Student: Which residue stands out at this site on the target, a rhodanese domain-containing protein from Flavobacteriales?

Tutor: A loop isoleucine that offers both a greasy side chain and a backbone open to hydrogen bonding. Beside it lies a helical patch rich in isoleucine and valine. Every structure and outcome here is computed, with no experiment behind it.

Student: The target sequence is: MGNKLGLTIALGVGLFFTSCQTNQVEQVITVDEIQQIIVSLNNVDLVDLSDRSNILIDVRTPEEYAEGHVPGAINLNVKDDNFSKNVAELDSTKNYYIYCRSGVRAKSAEAIMLENNLKSVHTFQDGMLTYKGQIEK

The starting design, a 64-residue minibinder, is: QSPLKRVFFKFLKEYKKNGYKGNLNTAFKEFLVKRGVLKENVEFSEEVKEELRKYYKDFKKEYD

Co-folded model of the target and the binder:
């Protein structure tokens, strides 16, 4: 239903008022909706990355990482044959926040990280494909 | 842990340090709006408010 002005003087009972403005646009947010927004990479600033216990990991390929990544992210390629070995060497006391291009690889990485004794792993549901924040090279 | 709980605890730690001022749900909503997480005209559902109330009880237990 469009907010079209002043079009219907003829024939119709289509009396259209412009009352469809922002006055009626209140969104009531559910738990699921707010949690999906919180786990968007576009809200990465909700993680305090100045705290050295919080580690941001880009699990894409080195080529993808070099083309641009979230500032402060380190690269651990989930498709690397050595990924599990590299994960096993991570400090298990830290909090890991992981992302990829679209979320698919990050979910795979999360599973491996949890299996390798990391207890605090947080996966963004989206990634660089829709990311609009600052880029580091 | 739920992402909402983690973010709410982050907010509560800052809110506590600055003295509690005003309605907690309103203050948390403003925290999220100021950071661009939520739009200005978003309202918390009753479900969200109930979850925040549970998280607040957990926070007090941890920090008492």
């Amino acid at each position: 239903m469009g907010n079209k002005l002043g079009l219907t003087i003829a024939l119709g009972v289509g009396l259209f008022f412009t009352s469809c403005q922002t006055n009626q646009v209140e969104q009531v947010i559910t738990v699921d909706e707010i949690q999906q927004i919180i786990v968007s990479l576009n809200n990465v600033d909700l993680v305090d990355l100045s705290d050295r216990s919080n580690i941001l990991i880009d699990v894409r390929t080195p080529e993808e990482y070099a083309e641009g990544h979230v500032p402060g992210a380190i690269n651990l390629n989930v498709k690397d044959d050595n990924f599990s070995k590299n994960v096993a060497e991570l400090d298990s006391t830290k909090n890991y926040y992981i992302y990829c291009r679209s979320g698919v690889r990050a979910k795979s990485a999360e599973a491996i990280m949890l299996e390798n004794n990391l207890k605090s792993v947080h996966t963004f549901q989206d990634g660089m494909l829709t990311y609009k924040g600052q880029i580091e090279k | 842990q739920s992402p909402l709980k983690r973010v709410f605890f982050k907010f509560l730690k800052e809110y506590k340090k600055n003295g509690y001022k005003g309605n907690l749900n309103t203050a948390f909503k403003e925290f999220l709006v100021k950071r661009g997480v939520l739009k200005e005209n978003v309202e918390f559902s009753e479900e969200v408010k109930e979850e925040l109330r549970k998280y607040y009880k957990d926070f007090k237990k941890e920090y008492d």

How do they meet?

Tutor: The binder's first helix lies against target I34, Q35, I38, V39 and L46. A binder loop pairs its backbone with target Q27 and that isoleucine, I29, and the third helix meets target T30 and V31. Each round edits the working design, meaning the best binder so far, and is judged against it.

Student: Does L4->S improve recognition of the target?

Tutor: No, predicted recognition worsens sharply. Binder L4, in the first helix, nestles against target I34, Q35 and I38, with a backbone hydrogen bond to Q35. With serine, no reliable bound arrangement emerges. A small polar side chain probably cannot cover that greasy patch.

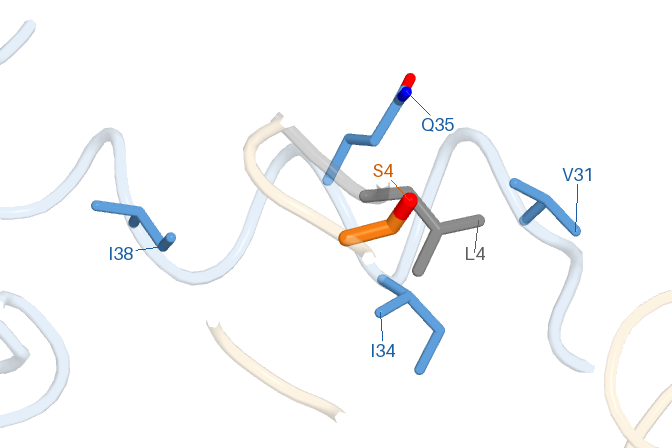
L4->S beside target V31, I34, Q35 and I38, with the old side chain gray, the new one orange and target residues blue. Only one of the repeated predictions is pictured each time, with dashes for its possible hydrogen bonds; the description keeps to bonds found in a majority of the models.

Student: Does V42->I reduce how well the binder holds on?

Tutor: No, the modelled hold becomes firmer. This binder loop residue rests on target I29 before and after. Isoleucine keeps valine's branching and adds a carbon, which may make the nonpolar fit snugger. V42->I enters the working design.

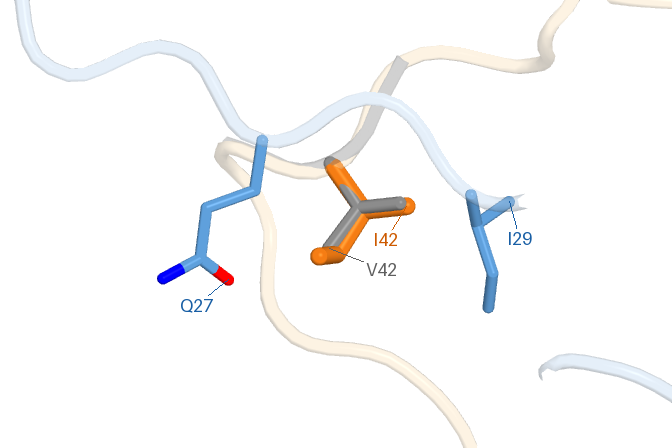
V42->I beside target Q27 and I29.

Student: Suppose L4->Y/E43->L were present. Would this be a poorer binder?

Tutor: Yes, a far poorer one by prediction, with no dependable placement on the target. Binder E43 had lain against target E26 and paired its backbone with Q27 and I29, while L4 sat on the helical patch. Tyrosine may crowd that patch, but this round alone cannot separate the edits.

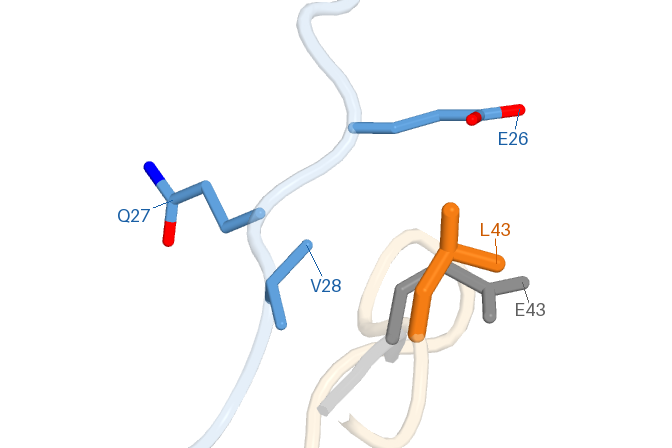
E43->L beside target E26, Q27 and V28.

Student: Tell me if S45->A compromises binding.

Tutor: No, predicted binding is about the same. Binder S45, in the loop, bonds to the backbone of target I29 through both its own backbone and its hydroxyl. Alanine keeps the backbone pairing, while binder F44 gains contact with target I29 and binder E47 with T30. The hydroxyl seems dispensable, or those gains offset it. With no improvement, serine stays.

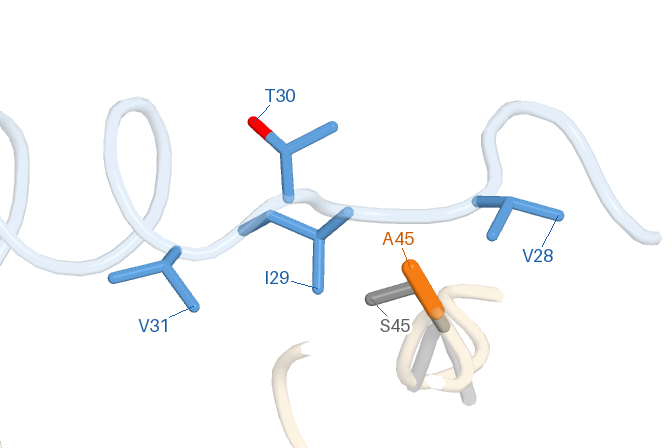
S45->A beside target V28, I29, T30 and V31.

Student: Does S45->Y/E47->T confer better recognition?

Tutor: No, computed recognition is much worse. Binder Y45 keeps the backbone pairing with target I29 and spreads over V28 and T30. But binder E47, in the third helix, had leaned on target V31 and hydrogen-bonded to its backbone, and threonine hardly reaches it. Binder L4 also leaves target I38. Either tyrosine's bulk or threonine's short reach could be responsible.

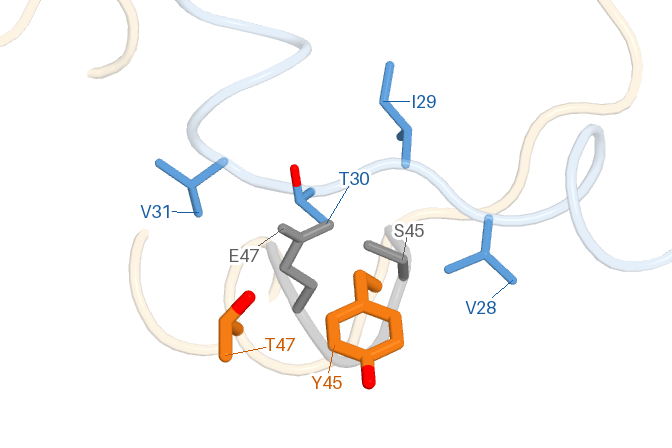
S45->Y/E47->T beside target V28, I29, T30 and V31.

Student: Does V37->H loosen the hold?

Tutor: Yes, the predicted hold is greatly reduced. Binder V37, in the loop, sits against target N43 and L46. Histidine keeps those contacts and adds hydrogen bonds to target N43 and D45, and binder R35 gains a salt bridge to D45. However, binder E47 loses its bond to target V31. Perhaps the larger, polar ring disturbs the overall seating more than its new bonds repay.

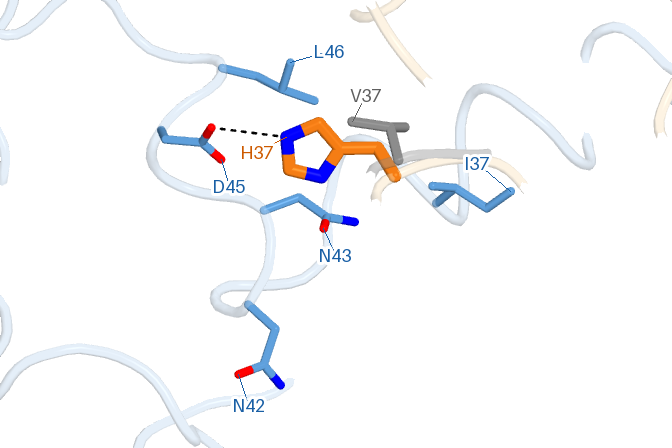
V37->H beside target I37, N42, N43, D45 and L46.

Student: Suppose we had L4->T. Would the binder be poorer?

Tutor: Yes, it is expected to be poorer. Of leucine's target partners, I34, Q35 and I38, threonine keeps only I38. The hydrogen bonds from binder S2 to target Q35 and binder E47 to target V31 also go. Its methyl group may preserve some packing that serine cannot, though without leucine's reach.

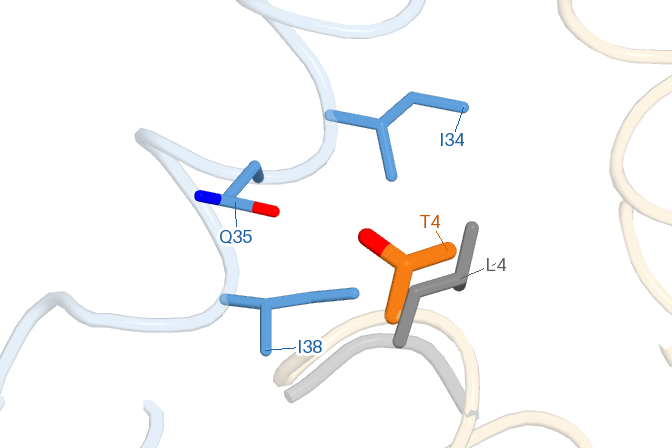
L4->T beside target I34, Q35 and I38.

Student: Tell me whether L38->F compromises binding.

Tutor: Yes, modelled binding is badly compromised. Binder L38, in the loop, only grazes target I29, I34 and I37, whereas phenylalanine presses against them. Meanwhile binder S2 loses its bond to target Q35, L4 its contact with I38, and E47 its bond to V31. The ring may act as a wedge, gaining local contact while lifting the helices on either side.

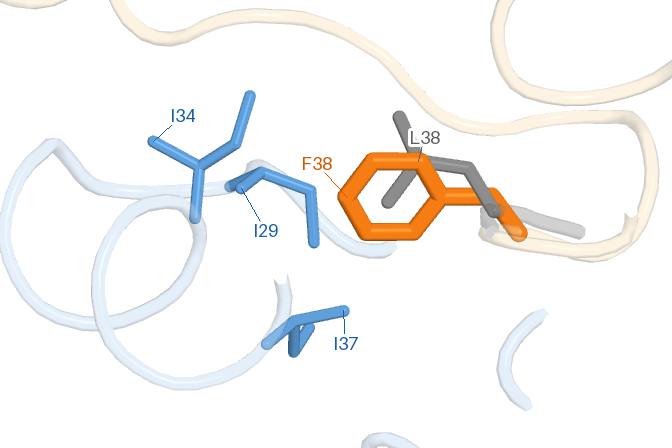
L38->F beside target I29, I34 and I37.

Student: Does L4->Y alone improve recognition?

Tutor: No, predicted recognition falls steeply. Leucine's fit against target I34, Q35 and I38 gives way to no credible bound structure. So tyrosine suffices to cause a collapse like the earlier one, and E43->L cannot be judged. Together with serine and threonine, this suggests a spot that needs a medium-sized nonpolar side chain.

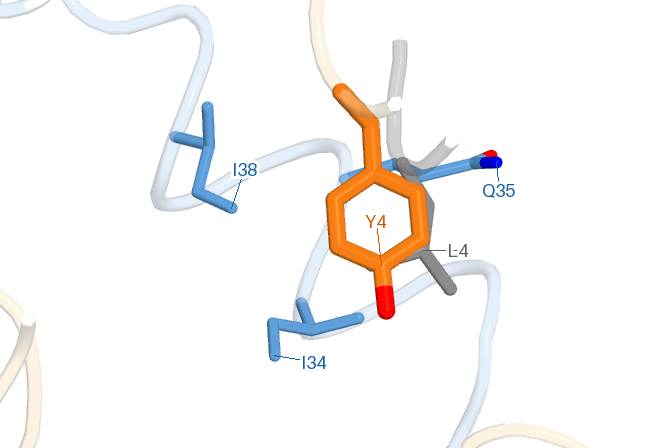
L4->Y beside target I34, Q35 and I38.

Student: Does V37->T reduce the hold on the target?

Tutor: Yes, the computed hold is far weaker. Threonine resembles valine in shape, but trades contact with target L46 for I37 and I38 and hydrogen-bonds to N43. Binder R35 gains polar links to target N43 and D45, yet binder L4 loses packing against target Q35 and I38, and binder E47 its bond to V31. As with histidine, added polarity seems to accompany poorer seating elsewhere.

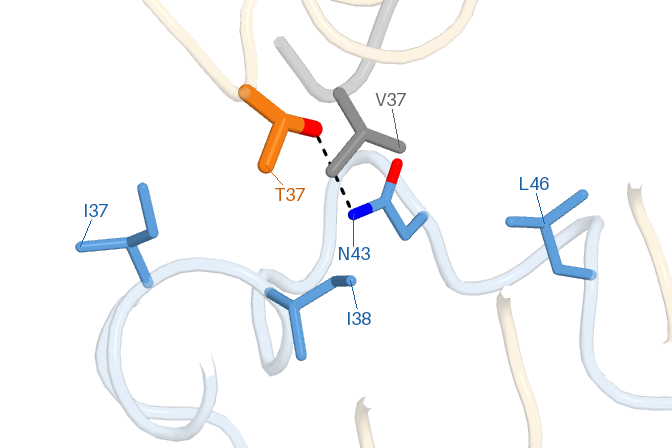
V37->T beside target I37, I38, N43 and L46.

Student: Suppose R6->K/E51->D were present. Would that make a poorer binder?

Tutor: Yes, much poorer in the prediction, although both charges are preserved. Binder R6, in the first helix, lies against target strand residues Y97 and H122. Lysine still touches H122 and hydrogen-bonds to Y97. Binder position 51, in the third helix, just brushes target V31 either way, and binder E47 loses its bond there. These contacts don't readily explain so large a drop, and neither edit is isolated.

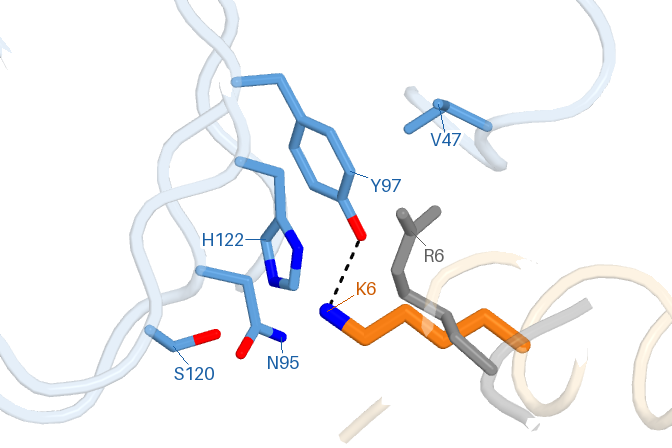
R6->K beside target V47, N95, Y97, S120 and H122.

Student: Tell me if E30->D compromises binding.

Tutor: Yes, predicted binding suffers. Binder position 30, in the second helix, has no lasting target contact with either residue, so contacts offer no explanation. Aspartate generally suits helices less well than glutamate, which could unsettle the binder's own fold.

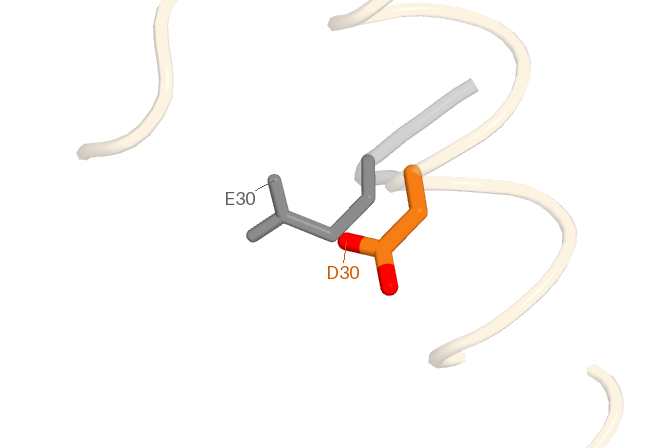
E30->D, with no target residue near enough to be drawn.

Student: Does V37->G give better recognition?

Tutor: No, modelled recognition is far worse. Glycine gives up valine's contact with target L46 and scarcely meets N43. Binder V7 also loses target L46, and E47 its bond to V31, despite new contacts from binder P3 and K10. With histidine, threonine and glycine all faring badly, a compact nonpolar side chain appears to seat this loop best.

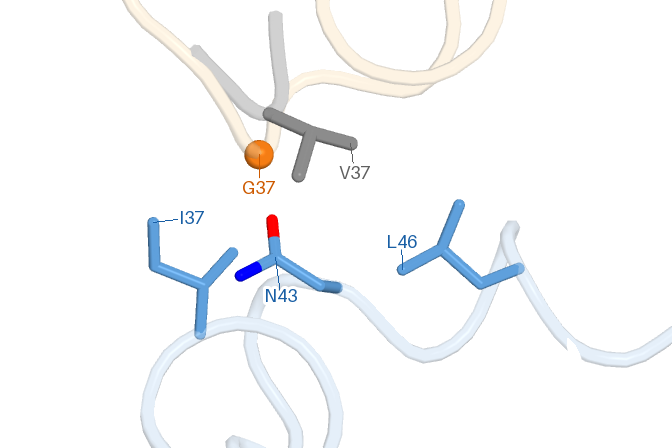
V37->G beside target I37, N43 and L46.

Student: Does R6->F weaken the hold?

Tutor: Yes, the expected hold is much weaker. Phenylalanine keeps arginine's contact with target Y97 but not H122, which binder Q1 now touches. Binder L4 loses target I38 and its backbone bond to Q35, and binder V37 loses target N43. A rigid ring may seat the first helix less well than arginine's long, flexible side chain.

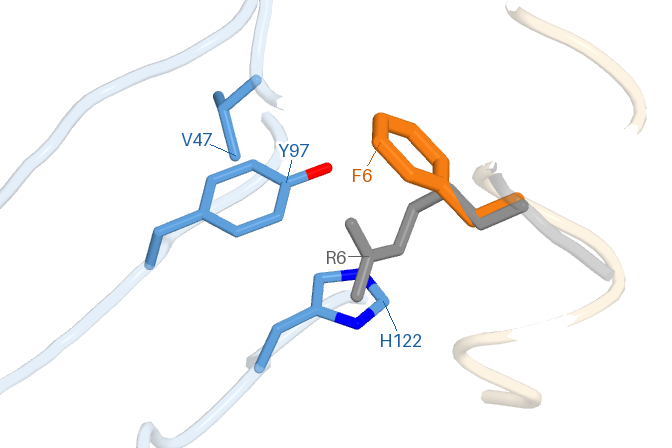
R6->F beside target V47, Y97 and H122.

Student: Suppose the binder carried V7->Y/F44->L. Would it be poorer?

Tutor: Yes, far poorer by prediction, and it shifts on the target. Binder V7, in the first helix, rests on target I38 and L46, while tyrosine meets I38 and H122. Binder loop position 44 stays only lightly in touch with the target. Binder L4 loses target I38, and binder V37 loses N43 and L46. Tyrosine's bulk plausibly displaces the helix, though F44->L may contribute.

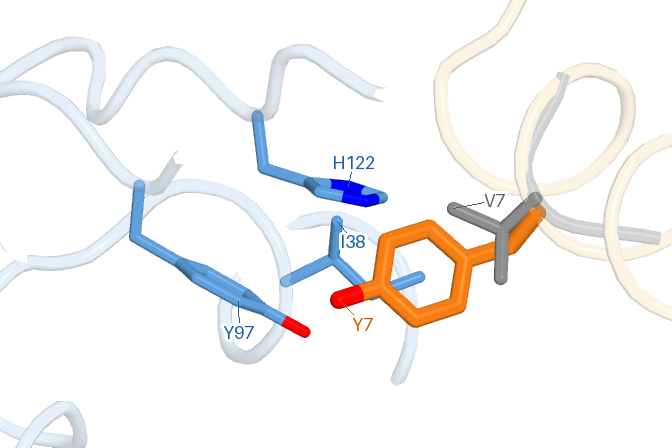
V7->Y beside target I38, Y97 and H122, with the old binder laid onto the new pose.

Student: Tell me whether F44->L/E51->L compromises binding.

Tutor: Yes, computed binding is compromised. Binder L44 skims target V28, I29 and I34, as phenylalanine did. Binder L51 now settles on target V31, which glutamate hardly reached, but binder E47 loses both its packing and its hydrogen bond there. Leucine may compete with E47 for that spot, or losing phenylalanine may alter the loop. The effects cannot be separated.

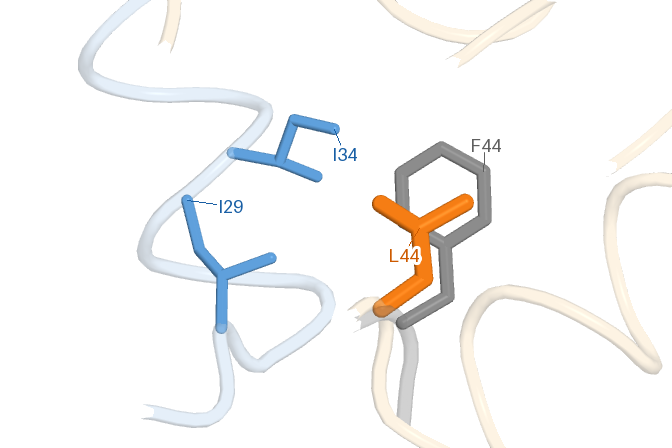
F44->L beside target I29 and I34.

Student: Does K10->F/E43->R confer improved recognition?

Tutor: Yes, predicted recognition improves. In the binder's first helix, K10 touched target L46, and phenylalanine covers both L46 and D48. Binder R43 keeps the backbone pairing with target Q27 and I29 but drops glutamate's contact with E26. Binder P3 also picks up target I38. Broader packing and removal of a negative charge beside target E26 could both help, though neither edit appears alone. Both enter the working design.

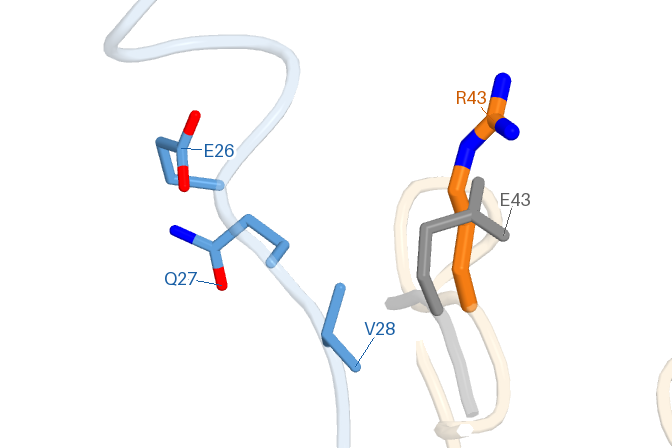
E43->R beside target E26, Q27 and V28.

Student: Which design is best overall?

Tutor: The one carrying K10->F/V42->I/E43->R. It is predicted to bind better than the start, with a confidently modelled interface. Its sequence is: QSPLKRVFFFFLKEYKKNGYKGNLNTAFKEFLVKRGVLKENIRFSEEVKEELRKYYKDFKKEYD

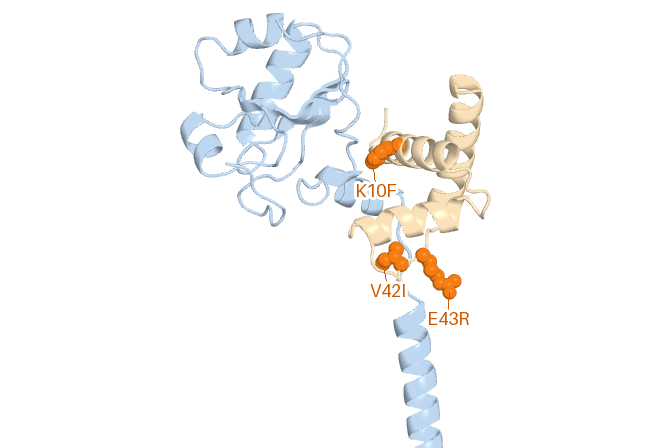
The whole final complex, with the target pale blue, the binder pale orange and side chains that differ from the start as orange spheres.

Student: So what does this target want from a binder?

Tutor: The predictions favor closely sized nonpolar side chains on the greasy patch: binder L4 against target I34, Q35 and I38, V7 against I38 and L46, and V37 against N43 and L46. Arginine is favored at binder position 6, beside target Y97.

Along the target's loop, they favor backbone pairing from binder positions 43 and 45, with isoleucine at 42 against target I29. Serine or alanine serves at 45. Binder F10 and R43 are favored as a pair. Binder E47's hydrogen bond to the backbone of target V31 looks worth preserving, since many poorer designs lose it.

The predictions disfavor small polar residues at binder position 4, aromatic rings at 4, 6 and 38, polar residues or glycine at 37, and aspartate at 30. Above all, they disfavor gaining a local contact at the cost of the packing that seats the rest of the binder.